# Side-chain changes in a minibinder against an Mrr domain protein

Target, a Chloroflexota protein containing a type IV restriction endonuclease Mrr domain: MLEEKGYHILTEALYLRLNGDVDVAQQVEDAQGRRLWAVLEAKTRLGWQAVEAWANRMRSEGFRAALRRVGVEGPFLVYVYGMRADLSARKAVEKFGVGLLSSQGEIVPPNEELPA

Starting binder: MLFGFLRILDEIVRDNEKDFDKLFKEALAEEGEPALKKFKKIVKKKKKDKDYDDDDVFDEFYEYLMDKVYKRLDKFFKKLIRKAIEIMNKENQ

The site spanned several target strands and loops, combining nonpolar and aromatic residues (Tyr15, Val24, Leu40, Tyr81, Met83) with polar and charged ones (Asp23, Lys43, Thr44, Arg45). The 93-residue binder met it with two helices. All structures and binding outcomes here were computed, and none was measured.

## Mutant 1

The binder received tryptophan in place of Met1, tyrosine for Leu9, arginine for Asp10 and methionine for Lys78. Met1 had touched target Val24 and Gln26, Leu9 target Tyr81, and Asp10 had grazed target Ser103. Lys78 had paired with target Asp23 and Glu41.

Predicted binding was sharply reduced, and no reliable complex emerged. Lost salt bridges or added bulk may have been responsible.

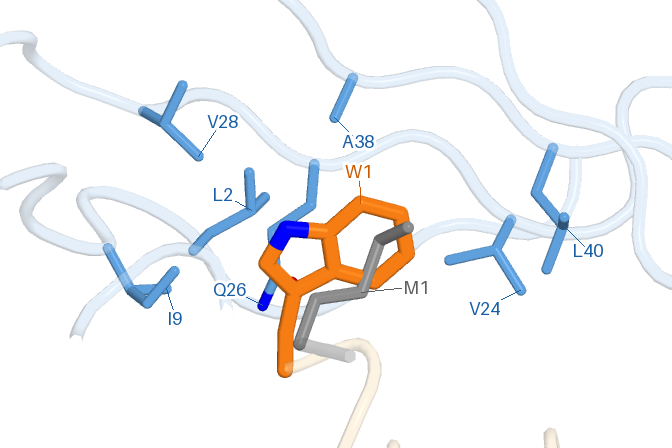
Tryptophan replacing binder Met1 near target Val24 and Gln26, with the old side chain gray, the new one orange and target residues blue. These views use one predicted model apiece and draw its polar contacts as dashes; the discussion ignores those that don't recur across predictions.

## Mutant 2

Methionine replaced Phe5, which lay against target Val24 and Leu40, and lysine replaced Asp10, beside target Ser103.

Predicted binding was essentially unchanged, so the starting design stayed. Met5 kept both contacts, suggesting that an aromatic ring was unnecessary, and Lys10 hydrogen-bonded to the Ser103 backbone.

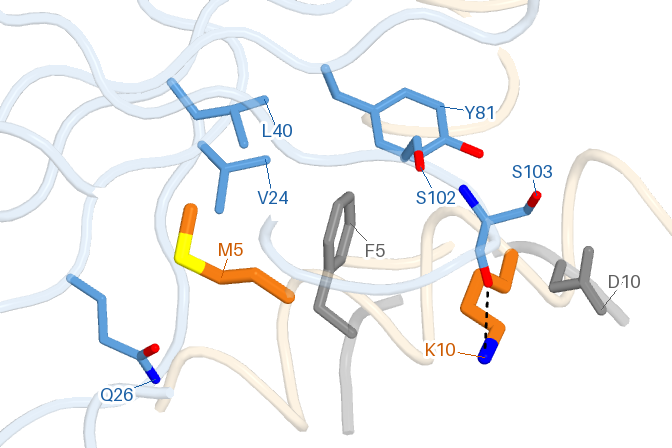
Binder Met5 and Lys10 with target Val24, Leu40 and Ser103.

## Mutant 3

This mutant carried isoleucine in place of Leu9, glutamine for Tyr70, methionine for Lys78 and tryptophan for Ile85. Besides the Leu9 and Lys78 contacts above, Tyr70 had touched target Thr44, Arg45 and Arg84, and Ile85 target Ala13, Tyr15 and Val24.

Predicted affinity decreased steeply, leaving the binder's placement uncertain. Removing Lys78's charge was again a suspect, though never tested alone.

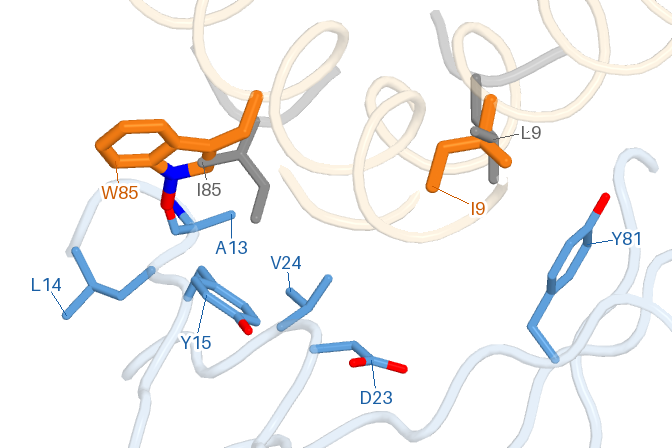
Binder Trp85 and Ile9 with target Ala13, Tyr15, Val24 and Tyr81.

## Mutant 4

Tyrosine replaced Phe3, which touched target Met1, and aspartate replaced Glu63, the salt-bridge partner of target Arg45.

Predicted binding stayed about level, and neither change was kept. Tyr3 only brushed target Met1 and Gly105, while the shorter Asp63 still reached Arg45.

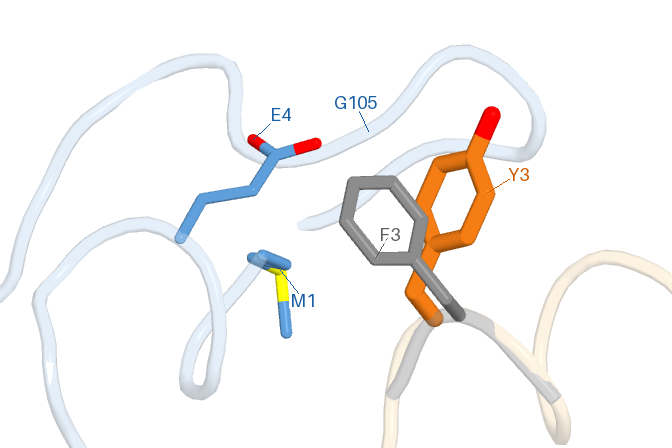
Tyrosine replacing binder Phe3 near target Met1 and Gly105.

## Mutant 5

The second helix took leucine in place of Tyr70, lysine for Arg82, proline for Ile85 and glutamine for Asn89. Tyr70 and Ile85 had sat as above, Arg82 against target Tyr15, and Asn89 at target Glu12 and Ala13.

A large decrease in predicted affinity followed, with no trustworthy binding geometry. Proline lacks a backbone NH and may have disrupted the helix.

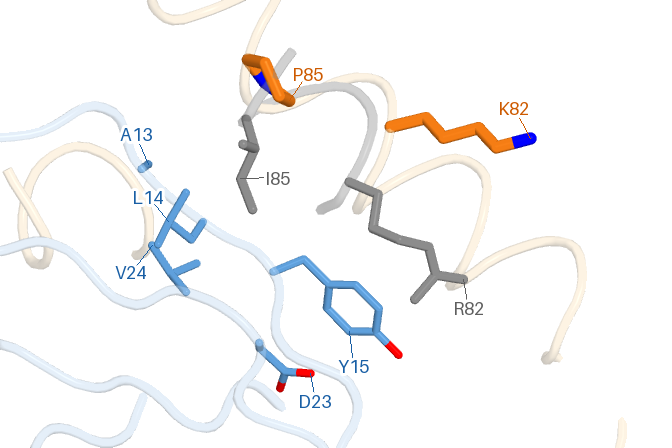
Binder Pro85 and Lys82, overlaid on the earlier pose, near target Ala13 and Tyr15.

## Mutant 6

Methionine replaced Phe77, and glutamate replaced Arg82, the neighbor of target Tyr15. Phe77 had contacted target Ala42, Lys43, Thr44, Tyr81 and Met83.

Predicted binding was reduced. Glu82 gained a salt bridge to target Arg17, but Met77 retained only Thr44 and Met83. The broad ring probably filled this hollow better.

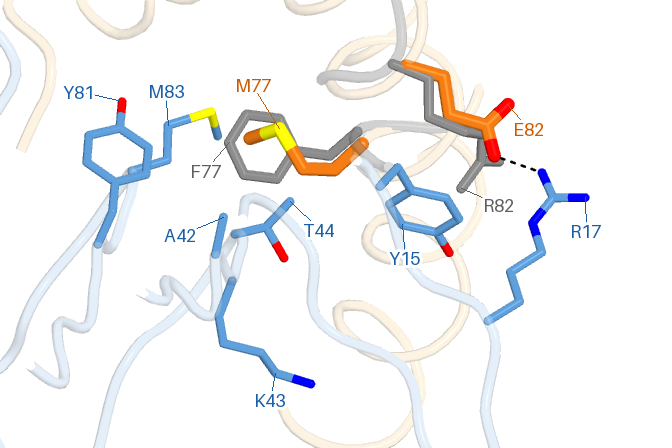
Binder Met77 and Glu82 with target Tyr15, Arg17, Thr44 and Met83.

## Mutant 7

Serine went in place of Met1, which touched target Val24 and Gln26, and glutamate in place of Asp15, which had no lasting target contact.

Predicted binding improved, making this the running best. Ser1 only skimmed target Ile9 and Gln26, and Glu15 made no steady contact. Binder Leu2 now reached Val24, perhaps given room by the smaller serine, although other contacts were lost.

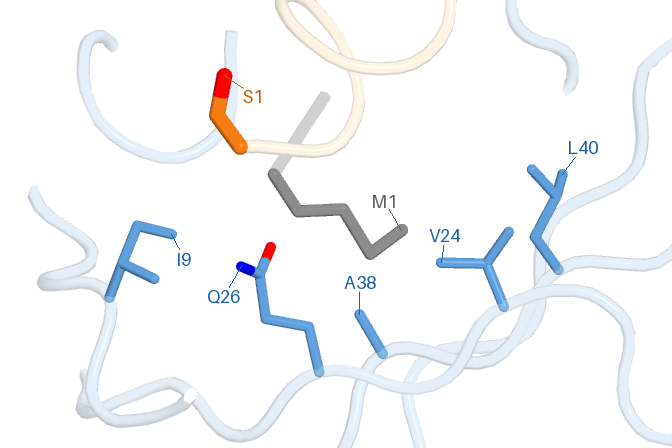
Serine replacing binder Met1 near target Ile9, Val24 and Gln26.

## Mutant 8

Aspartate replaced Ser1, serine replaced Asp74, and tyrosines replaced Phe77 and Ile81. Ser1 had been peripheral and Phe77 in its hollow. Asp74 had bonded to target Lys43 and Thr44, and Ile81 had touched target Asp23.

Predicted binding was greatly reduced, and the complex could not be placed reliably. Losing Asp74's salt bridge and crowding the interface were both plausible causes.

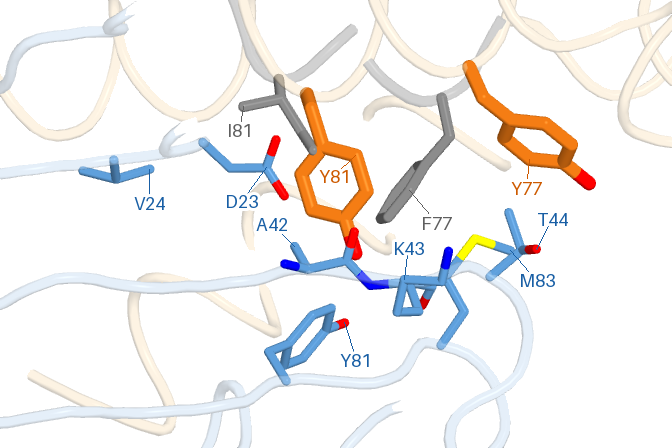
Binder Tyr77 and Tyr81, overlaid on the earlier pose, near target Asp23, Ala42 and Met83.

## Mutant 9

The changes were isoleucine in place of Leu6, valine for Phe77, methionine for Ile85 and tyrosine for Asn89. Leu6 had touched target Tyr81, Leu101 and Ser103, and Asn89 had hydrogen-bonded to target Glu12 and Ala13. Phe77 and Ile85 had their original partners.

Predicted affinity decreased, and the binder shifted. Ile6 left Tyr81, Val77 lost target Ala42 and Lys43, Met85 lost target Tyr15, and Tyr89 lacked asparagine's hydrogen bonds. Any of these could have contributed.

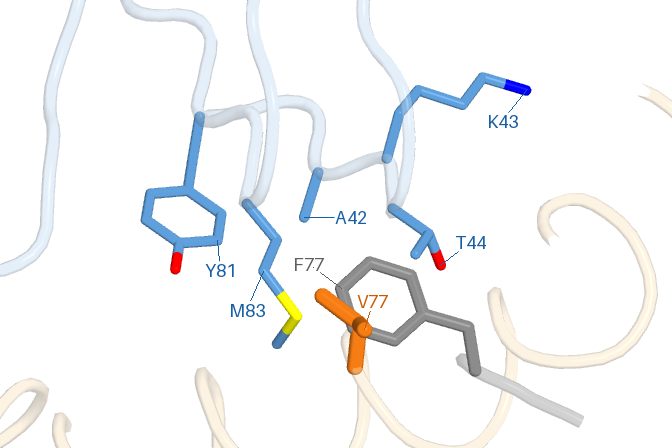
Valine replacing binder Phe77 beside target Thr44, Tyr81 and Met83.

## Mutant 10

Leucine replaced Phe20, which touched target Met83, and methionine replaced Ile85, against target Ala13, Tyr15 and Val24.

The result was reduced predicted binding. Met85 kept its partners and added target Leu14, but Leu20 no longer held Met83. Shorter reach at position 20 or greater flexibility at 85 may explain the decrease.

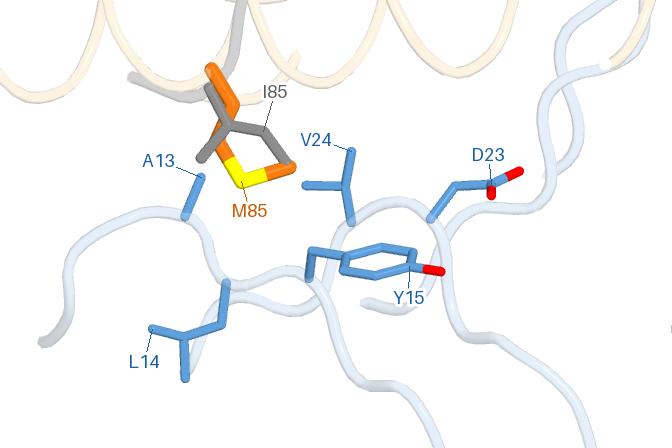
Methionine replacing binder Ile85 among target Ala13, Leu14, Tyr15 and Val24.

## Mutant 11

This mutant had glutamate in place of Asp10, phenylalanine for Tyr52, histidine for Phe61 and aspartate for Glu63. Asp10 had by now hydrogen-bonded to target Tyr81 and Ser103, and Glu63 had paired with target Arg45. The other two lay off the interface.

Predicted affinity increased, and all four changes entered the running best. The longer Glu10 kept both hydrogen bonds and also leaned on Tyr81, a possible source of the gain. Asp63 merely grazed Arg45, suggesting that this salt bridge was dispensable.

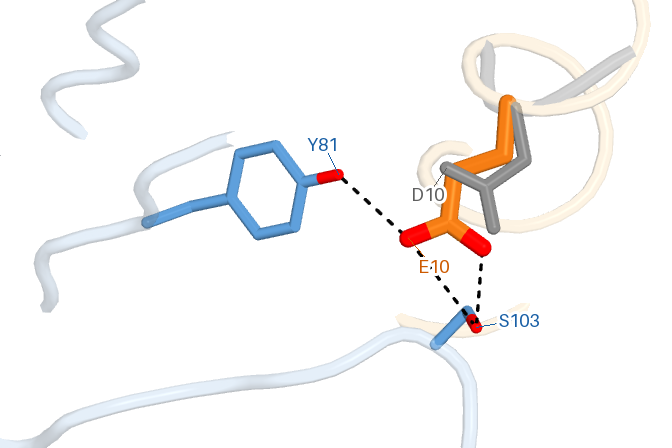
Glutamate replacing binder Asp10 beside target Tyr81 and Ser103.

## Mutant 12

Valine replaced Phe3, then touching target Met1, Leu101, Gly105 and Glu106. Tyrosine replaced Met88, which brushed target Ala13 and Gln26.

With predicted binding improved, this became the running best. Val3 touched target Met1, Ser103 and Gly105, and binder Arg7 gained contact with Ser103. Tyr88 rested on Ala13 and hydrogen-bonded to Gln26. Closer approach to the Ser103 loop, the new hydrogen bond, or both may have helped.

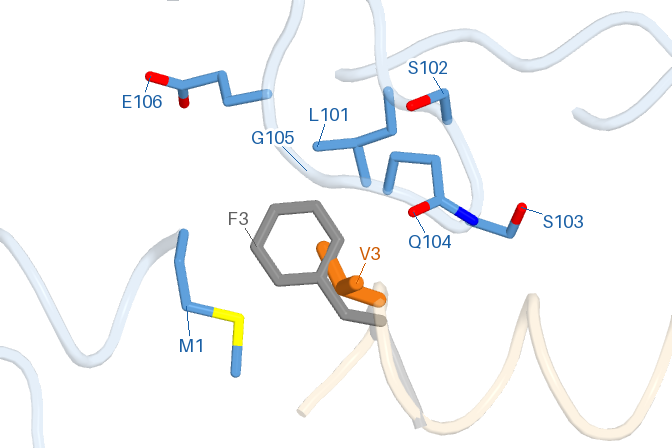
Valine replacing binder Phe3 near target Met1, Ser103 and Gly105.

## Mutant 13

Lysine went in place of Arg82, against target Tyr15, and leucine in place of Asn92, which had no steady partner.

Predicted affinity hardly moved, and the running best stood. Lys82 preserved the Tyr15 contact, though near the similarly charged target Arg17. Leu92 only skimmed the target, apparently adding little.

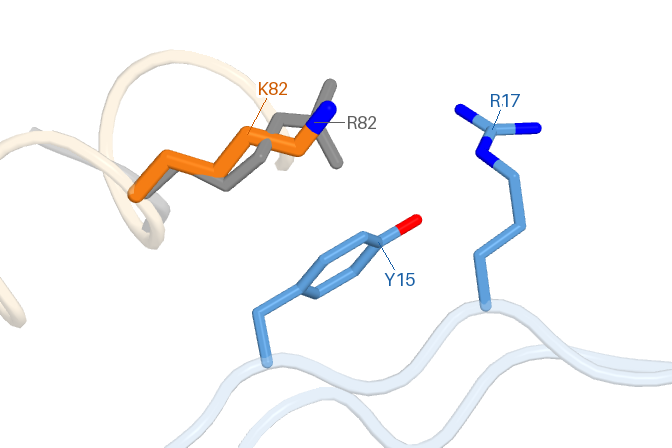
Lysine replacing binder Arg82 near target Tyr15 and Arg17.

## Mutant 14

Phenylalanine replaced both Val3 and His61, lysine replaced Glu15, and glutamate replaced Asp63. Only Val3 had steadily touched the target, at Met1, Ser103 and Gly105.

Predicted binding was reduced. Glu63 regained the salt bridge to target Arg45, but Phe3 lacked the Ser103 contact. This fitted a preference for a small residue at position 3 without isolating it.

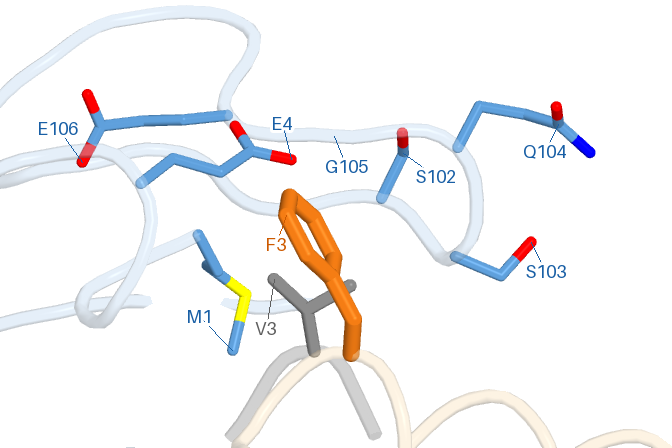
Phenylalanine replacing binder Val3 near target Met1, Ser103 and Gly105.

## Mutant 15

Tryptophan replaced Arg82, on target Tyr15, and arginine replaced Asn89, which hydrogen-bonded to target Glu12 and Ala13.

Predicted affinity decreased. Trp82 touched target Arg17 instead of Tyr15, and Arg89 lost both hydrogen bonds. The short amide probably suited that loop better.

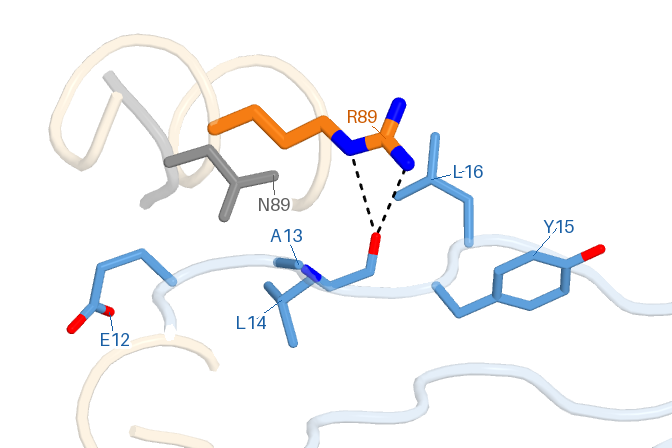
Arginine replacing binder Asn89 near target Glu12, Ala13 and Tyr15.

## Mutant 16

Leucine went in place of Phe5, against target Val24 and Leu40, and asparagine in place of Gln93, which had no steady contact.

Predicted binding was about unchanged, and neither change was kept. Leu5 held Val24 but lost Leu40, and Asn93 grazed target Glu12. Position 5 again seemed to tolerate another nonpolar residue.

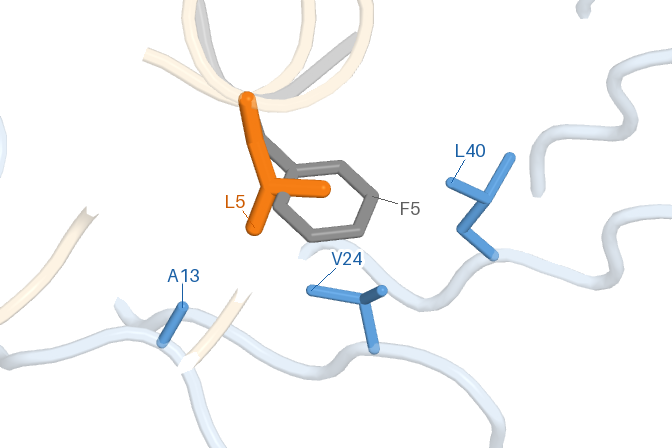
Leucine replacing binder Phe5 near target Val24 and Leu40.

## The best design and the target's preferences

Mutant 12 was best overall, with a confidently modelled interface and much better predicted binding than the start. It carried Ser1, Val3, Glu10, Glu15, Phe52, His61, Asp63 and Tyr88.

Final binder: SLVGFLRILEEIVRENEKDFDKLFKEALAEEGEPALKKFKKIVKKKKKDKDFDDDDVFDEHYDYLMDKVYKRLDKFFKKLIRKAIEIYNKENQ

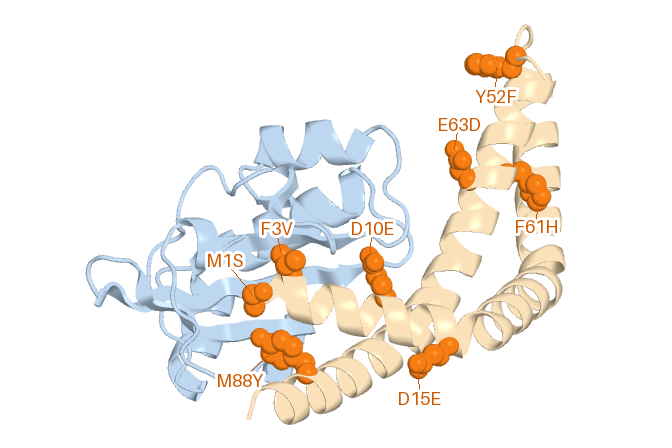
The final complex, with the target pale blue, the binder pale orange and side chains differing from the start as orange spheres.

Since changes always came in groups, individual preferences remained inferences. On the binder's first helix, the predictions favored nonpolar residues at 2, 5 and 6 against target Val24, Leu40, Tyr81 and Leu101. They also favored small residues at 1 and 3, and glutamate at 10 to bond with target Tyr81 and Ser103.

On the second helix, they favored phenylalanine at 77 between target Ala42, Tyr81 and Met83, flanked by Asp74 and Lys78 pairing with target Lys43 and Asp23. Tyr70 covered target Thr44 and Arg45, while Arg82 and Ile85 met target Tyr15. Tyr88 offered a hydrogen bond to target Gln26, and Asn89 to target Glu12 and Ala13.

The predictions argued against shrinking Phe77, removing the charges at 74 or 78, replacing Tyr70 or Ile85, and enlarging Asn89.